# A nanobody against a thioredoxin from Natronoarchaeaceae

The binder covered a patch made largely of loops, with a tryptophan, a run of acidic and polar residues, and a stretch of accessible backbone. This surface belongs to a protein from Natronoarchaeaceae annotated as a thiol-disulfide isomerase or thioredoxin, and the sequence may be just one domain of it. All structures and rankings described here came from computation, with nothing measured at the bench.

Target sequence: MTVTLKDFYADWCGPCKTQDPILEEIEEEWEDRFDLEKVNVDEQQDIANEYQVRSLPTLIVENEDGIVERFVGVTQREDIEDALESAGA

Starting nanobody sequence: EVQLVESGGGLVQAGGSLGLSCSASGLIFPPIIMGWYRQAPGKQREFVARIKIDGGTEYADTVKGRFTISRDNAKNTVYLQMNSLKPEDTAVYYCSSIDWDMAMYWGQGTLVTVSS

A model of the two together, with the target as the first chain:
């Protein structure tokens, strides 16, 4: 399973800055087990609309079968890791 | 519930000026950020200007010195004064607001056409 974590953010989003170090720790520990895709909603509006992102930060865990989990707001490491495992990472 | 309504769009000759306004309704508190984005035919929507509730502003490089954003918190209204307009400013201009929960709201857009 190819597992992707999409991180929807913007430079004006204070809570997004709280989310960043959590994602960095997961990425470092999990290495190549999933792909992290950062989506700046000011630059990639079409992608944000496609995923119906209405609030920031939003995290979406997906695999070949589609969206596995969606989180709105700052999300703790344990919840993100559980979703990555559920997606097959 | 939350509704943003833009007005002031139209046809203007290059070098001219145009003022846009946008009123937000259905809000309990003034938005933390109000702003303007635009979308030219065949392009993605791009940032133009934003203004924070405390008055802080940010502009896209392509409009700095020509456009001025302001807001009236009592009316939940944001304004965009556009001067020295160029044909490349032609676009549908969208009003945006960001509430205290970082939720994003958009208006329906107002067309600005700048003729050469």
């Amino acid at each position: 399973m190819t597992v992707t974590l999409k991180d929807f953010y913007a430079d004006w989003c204070g809570p997004c800055k709280t989310q960043d170090p959590i994602l960095e720790e997961i990425e470092e520990e999990w290495e190549d087990r999933f792909d992290l895709e950062k989506v700046n909603v000011d630059e990639q509006q079409d992608i944000a609309n496609e995923y119906q992102v209405r609030s920031l930060p939003t995290l979406i865990v997906e695999n070949e079968d589609g969206i596995v989990e969606r989180f709105v707001g700052v999300t703790q490491r344990e919840d993100i890791e559980d979703a990555l495992e559920s997606a097959g990472a | 519930e939350v509704q943003l309504v833009e007005s002031g769009g139209g046809l203007v000759q290059a070098g001219g000026s145009l003022g846009l306004s946008c009123s937000a309704s259905g809000l309990i508190f003034p938005p933390i950020i109000m702003g303007w984005y635009r979308q030219a035919p065949g392009k993605q929507r791009e940032f133009v200007a934003r203004i924070k509730i405390d008055g802080g502003t940010e502009y896209a490089d392509t409009v700095k010195g020509r456009f001025t954003i302001s807001r009236d918190n009592a009316k939940n209204t944001v304004y965009l004064q556009m001067n020295s307009l160029k044909p490349e400013d032609t676009a549908v201009y969208y009003c945006s607001s960001i509430d205290w929960d970082m939720a994003m709201y958009w208006g329906q857009g107002t067309l600005v056409t700048v003729s050469s």

Numbering is sequential along each chain and follows no antibody scheme. At the start, the target's W12 was surrounded by the binder's I33 in CDR1, R50 in CDR2, and I98, M102 and M104 in CDR3. The two methionines also made main-chain hydrogen bonds to the target's L56 and R54, respectively. The target's D42 paired with the binder's R50 and Y37, while other framework residues reached the target's Q45 and D46.

Each round was compared with the baseline, the best design up to that point. Substitutions always refer to the binder.

## Round 1: I33->Y/A103->F

Introducing I33->Y/A103->F made the design rank lower. I33 had rested against the target's W12, and A103 in CDR3 had grazed the target's R54 and S55. The variant could not be placed reliably, so neither aromatic ring could be singled out as the cause. The starting design remained the baseline.

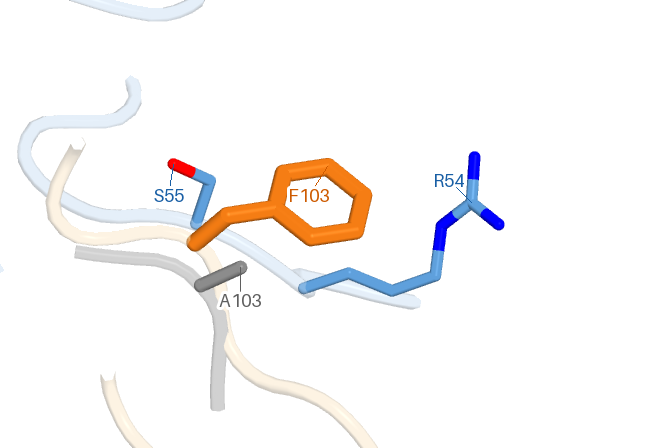
A103->F beside the target's R54 and S55, with the old side chain gray, the new one orange and target residues blue, as in all the close-ups. Each close-up shows one of several predicted models, with close polar atoms joined by dashes; the description keeps to bonds found in a majority of the models.

## Round 2: I32->F

With I32->F in CDR1, the design ranked higher and became the baseline. The isoleucine had made no consistent contact, whereas the phenylalanine just reached the target's W12. The binder's Y37 meanwhile stopped packing against the target's D42. So faint a new contact hardly explains the gain, and the ring may have helped by shaping its own loop.

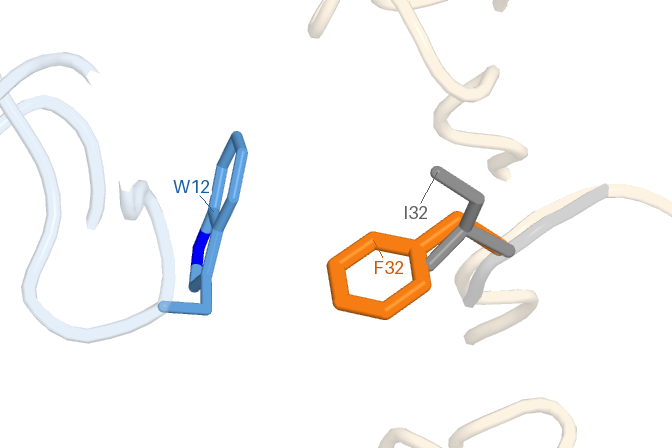
I32->F with the target's W12.

## Round 3: I98->L

The I98->L variant ranked far lower and was dropped. I98 had lain against the target's W12, and with leucine the binder had no dependable placement. The two side chains have the same volume but branch at different carbons, which suggests that shape mattered here beyond hydrophobicity.

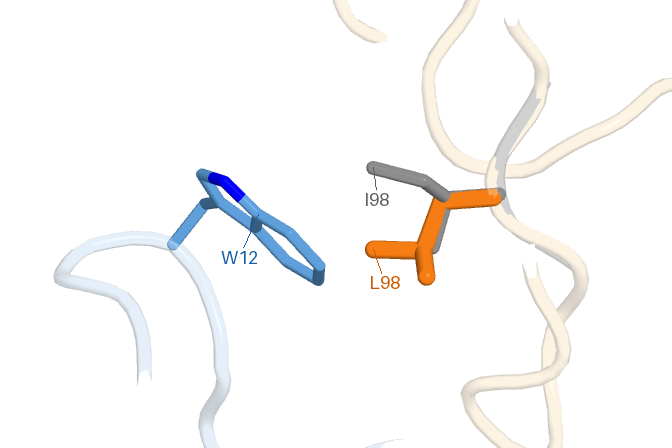
I98->L with the target's W12, the variant laid onto the earlier design's pose.

## Round 4: F32->L/R50->N

Together, F32->L/R50->N ranked far below the baseline. F32 had only brushed the target's W12, while R50 lay against it and formed a salt bridge with the target's D42. No trustworthy complex emerged. Asparagine is short and neutral, so it could not replace that ion pair, though the leucine may also have contributed.

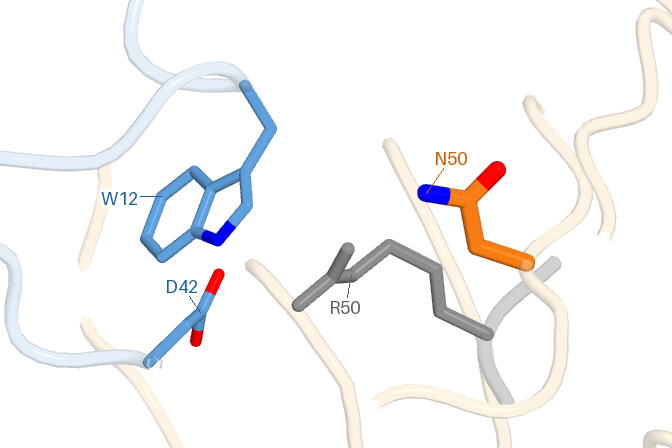
R50->N with the target's W12 and D42.

## Round 5: D101->N

D101->N in CDR3 left the ranking about where it was and was not kept. The aspartate had skimmed the target's S55 and L56, and the asparagine skimmed only L56. The negative charge apparently did little at this edge of the interface.

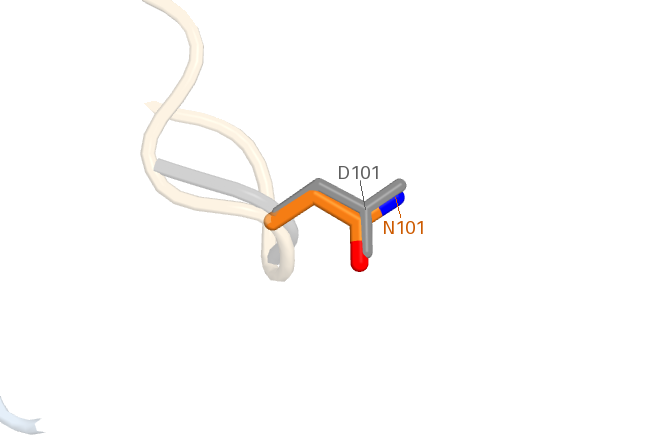
D101->N, with no target residue close enough to be drawn.

## Round 6: I33->L/R50->I

The design ranked much lower with I33->L/R50->I. Both original residues had leaned on the target's W12, and the variant's position on the target was uncertain. The replacements were hydrophobic enough for an indole, but isoleucine offers no charge to the target's D42. The share owed to each substitution could not be separated.

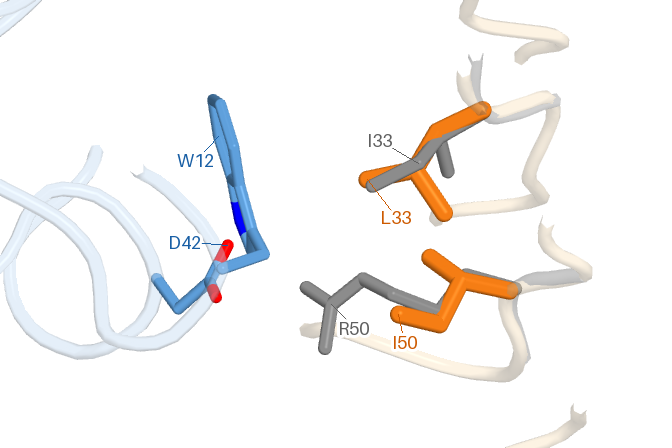
I33->L/R50->I with the target's W12 and D42, the variant laid onto the earlier design's pose.

## Round 7: I98->V

I98->V ranked higher and joined F32 in the baseline. Valine sat against the target's W12 just as isoleucine had, so the contacts alone do not account for the improvement. It keeps the beta branch that leucine lacks and is one carbon smaller, which may have suited a tight space beside the indole.

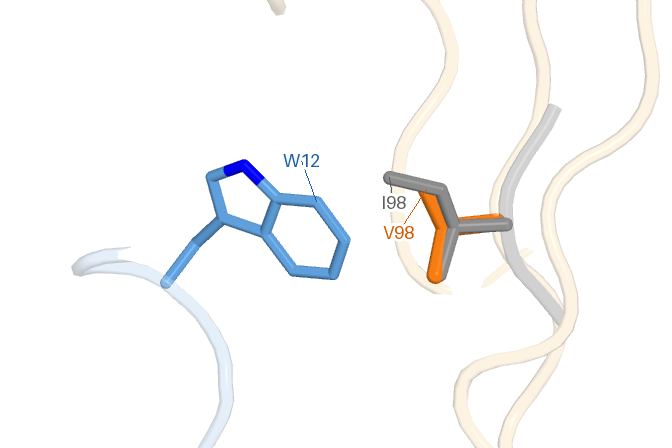
I98->V with the target's W12.

## Round 8: R50->Y/M104->R

Combining R50->Y/M104->R gave a far lower rank. Besides giving up the arginine that paired with the target's D42, this replaced a methionine nestled among the target's W12, V53, R54 and L56. The new arginine would have brought a charge into largely nonpolar surroundings, near the target's own R54. The complex was too uncertain to show which substitution cost more.

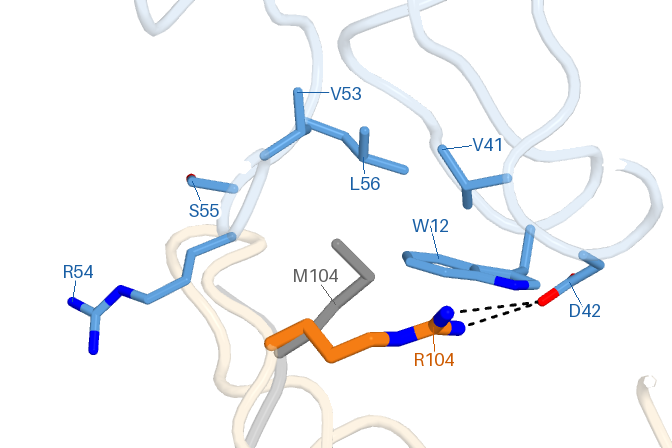
M104->R with the target's W12, V41, D42 and V53 through L56.

## Round 9: F32->Y/M104->L

The pair F32->Y/M104->L also ranked far lower. Y32 grazed the target's W12 much as F32 had. L104 kept its contact with W12 and its main-chain hydrogen bond to the target's R54, but no longer packed against V53, R54 or L56. That points to leucine's shorter reach, although the tyrosine was not tested separately.

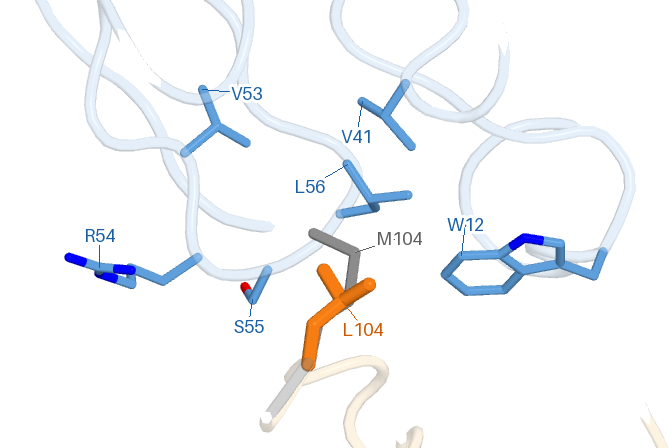
M104->L with the target's W12, V41 and V53 through L56.

## Round 10: K52->F

K52->F in CDR2 made no real difference to the rank, and the baseline kept its lysine. That lysine had no persistent target contact, whereas the phenylalanine settled against the target's W12. The binder's M102 also gained a backbone hydrogen bond to the target's S55. These added contacts were not enough to lift the design.

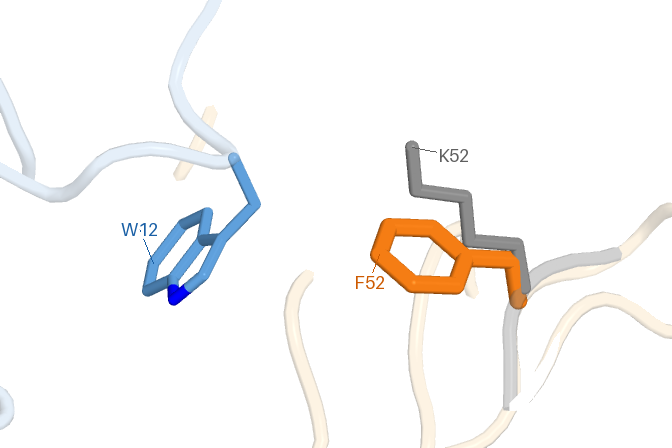
K52->F with the target's W12.

## Round 11: R50->Y

On its own, R50->Y ranked far lower. The tyrosine still lay against the target's W12, but the salt bridge to the target's D42 was gone. With the packing retained, the lost charge pair was the likeliest cause, and this substitution alone could have accounted for the drop in round 8.

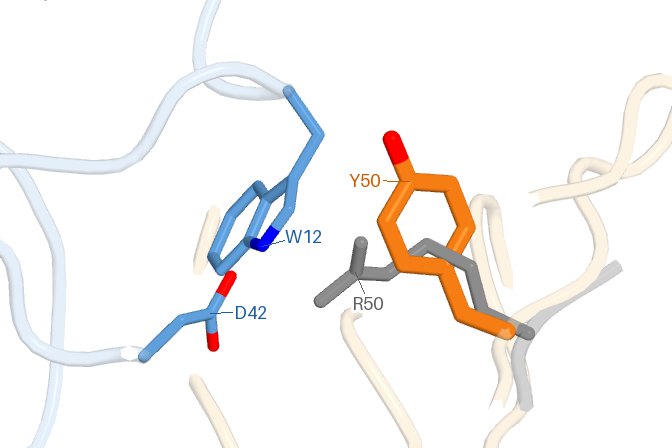
R50->Y with the target's W12 and D42.

## Round 12: M104->V

Shortening the side chain with M104->V sent the design far down the ranking. The main-chain hydrogen bond to the target's R54 survived, but the packing against W12, V53, R54 and L56 all disappeared. The binder's M102 also stopped packing against the target's L56. As with leucine, the backbone pairing seemed insufficient without a long, flexible side chain to fill the space.

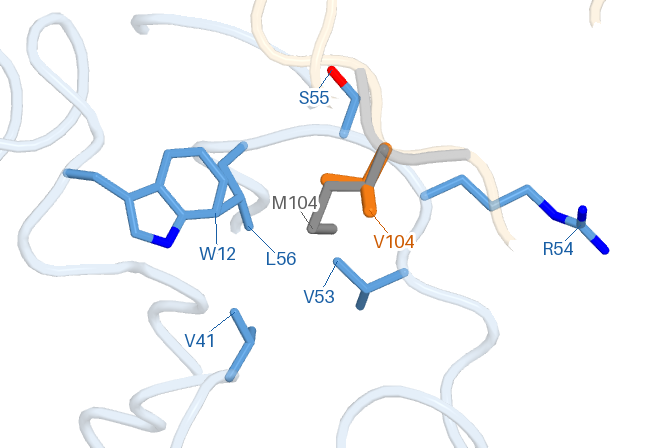
M104->V with the target's W12, V41 and V53 through L56.

## Round 13: A103->S

The A103->S design ranked level with the baseline and was set aside. Serine, like alanine, made only glancing contact with the target's R54 and S55. Its hydroxyl found no hydrogen-bond partner on the target.

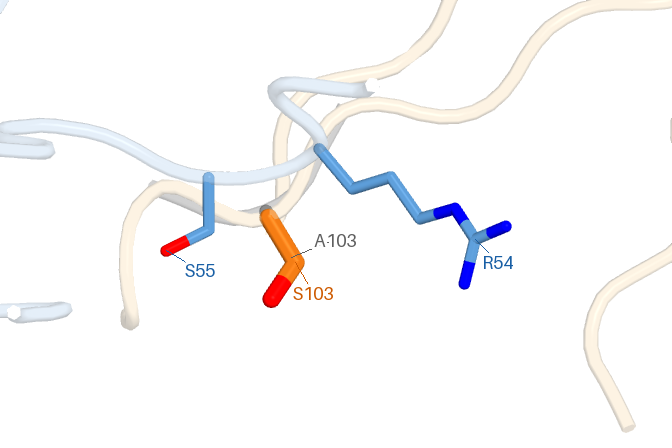
A103->S with the target's R54 and S55.

## Round 14: D101->E

D101->E produced no appreciable change in rank and was not retained. Both acids only brushed the target's L56. Lengthening the side chain mattered as little as neutralizing it had, as would be expected of a peripheral position.

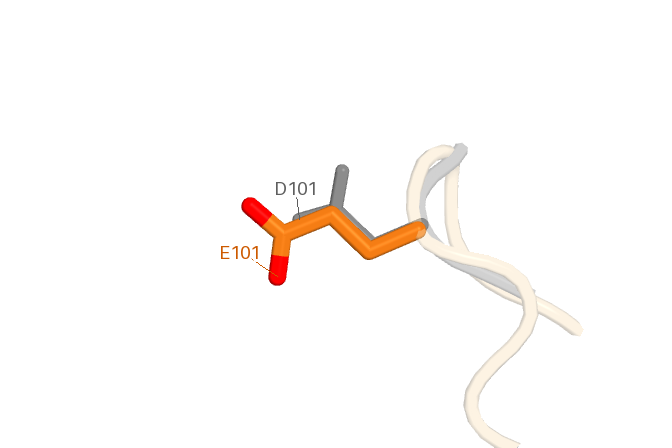
D101->E, with no target residue near enough to appear.

## Round 15: A103->Y

With A103->Y the rank again held steady, so alanine stayed. Tyrosine turned the light contact with the target's R54 into real packing but no longer touched S55, while the binder's M102 gained a backbone hydrogen bond to that serine. The position evidently had room for a ring, which casts some suspicion on I33->Y in round 1.

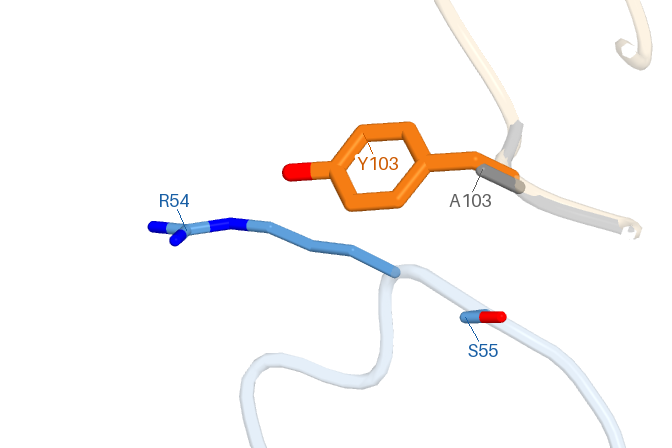
A103->Y with the target's R54 and S55.

## Round 16: R50->D

R50->D ranked far below the baseline. Where arginine had bridged to the target's D42 and covered part of W12, aspartate would have placed a short, negative side chain near another acid. Repulsion is plausible, but the variant had no reliable binding mode in which to examine it.

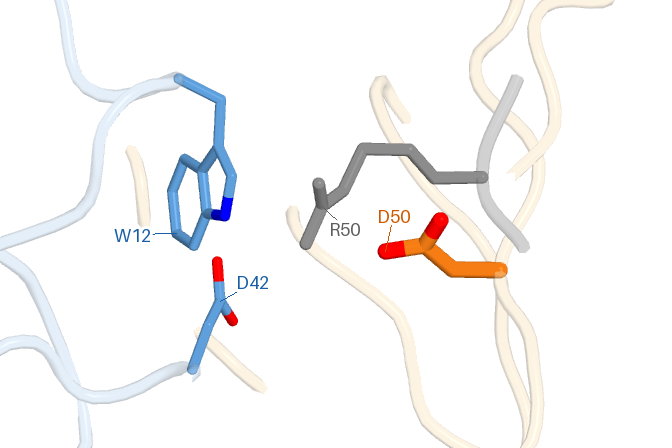
R50->D with the target's W12 and D42.

## Round 17: K52->F/A103->V

The combination K52->F/A103->V ranked higher, and both substitutions entered the baseline. F52 again met the target's W12, which the lysine had not reached consistently. V103 packed against the target's S55, where alanine had only grazed it and R54. Since K52->F alone had been neutral, the valine appeared necessary for the gain, perhaps because beta branching favors an extended backbone between the two methionines. Whether it would have helped without F52 was not tested.

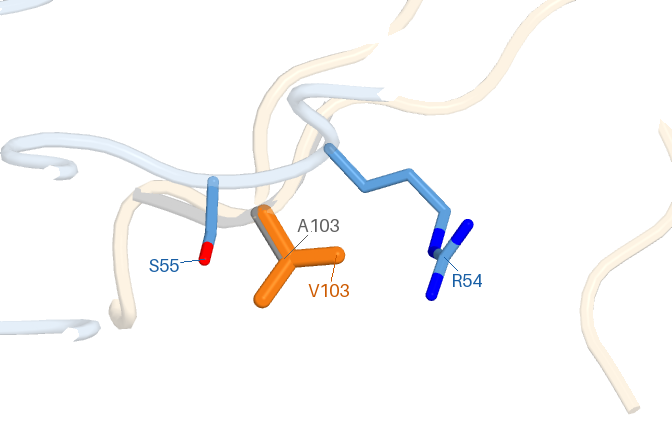
A103->V with the target's R54 and S55.

## Round 18: R50->Y/V103->I

A much lower rank followed R50->Y/V103->I. I103 kept the valine's contact with the target's S55, and Y50 stayed against W12 but again lacked the salt bridge to D42. The binder's framework R45 also came away from the target's Q45. Because R50->Y had already caused a large drop alone, the result said little about the isoleucine.

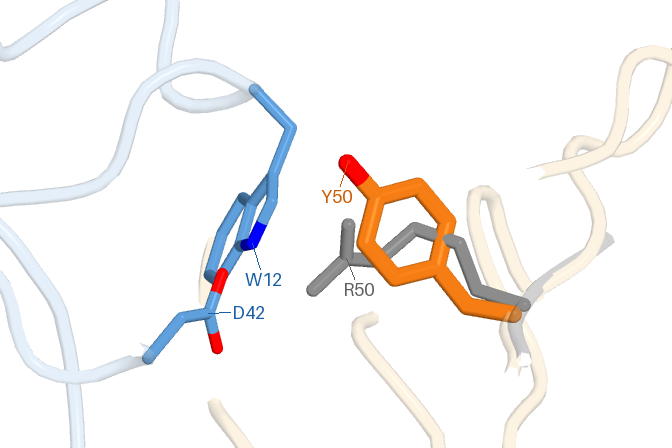
R50->Y with the target's W12 and D42.

## Round 19: R50->G

Removing the side chain with R50->G ranked far lower, leaving the baseline unchanged. Glycine could supply neither the packing against the target's W12 nor the charge for D42, and the binder's placement became uncertain.

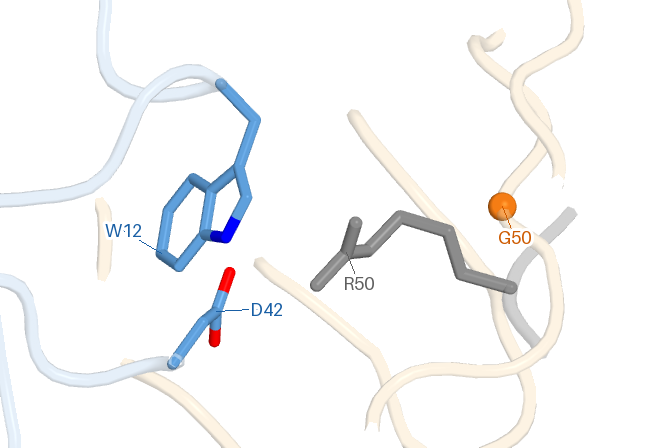
R50->G with the target's W12 and D42.

## The resulting design

The best design came from round 17. It carried I32->F/K52->F/I98->V/A103->V, ranked far higher than the start, and had a confidently predicted interface.

Final nanobody sequence: EVQLVESGGGLVQAGGSLGLSCSASGLIFPPFIMGWYRQAPGKQREFVARIFIDGGTEYADTVKGRFTISRDNAKNTVYLQMNSLKPEDTAVYYCSSVDWDMVMYWGQGTLVTVSS

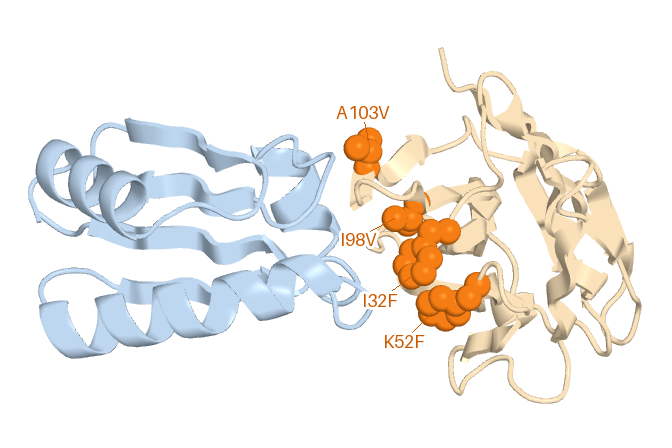
The whole final complex, with the target pale blue, the binder pale orange and the side chains that differ from the start as orange spheres.

## What this target wants from a binder

The predictions favor a largely hydrophobic collar around the target's W12, formed here by the binder's I33, R50, F52, V98, M102 and M104. Fit appears to matter, since position 98 preferred valine to isoleucine and did badly with leucine. Phenylalanine was favored at binder position 32 despite minimal contact. I33 was changed only alongside other residues, so its requirements remain open.

They also favor arginine at binder position 50, long enough to lie along the target's W12 and positively charged to pair with D42. Every design lacking it ranked far lower, whether the replacement was polar, hydrophobic, aromatic, acidic or glycine.

Along the target's V53 to L56, the modelled interface calls for main-chain pairing backed by long nonpolar side chains. The binder's M104 supplied both, and shorter branched or charged replacements are best avoided. M102, which was never varied, did likewise and also covered the target's C13 and P15. Between them, valine at 103 was favored in company with F52, while position 101 was indifferent among the polar residues tried.

The binder's framework completed the predicted interface, with Y37 hydrogen bonding to the target's D42, Q44 hydrogen bonding to the backbone of the target's E43, and Y37, R45 and W106 gathered against the target's Q45. These were never substituted, so the firmest guidance from the predictions is to preserve R50, M104 and a close fit around the target's tryptophan.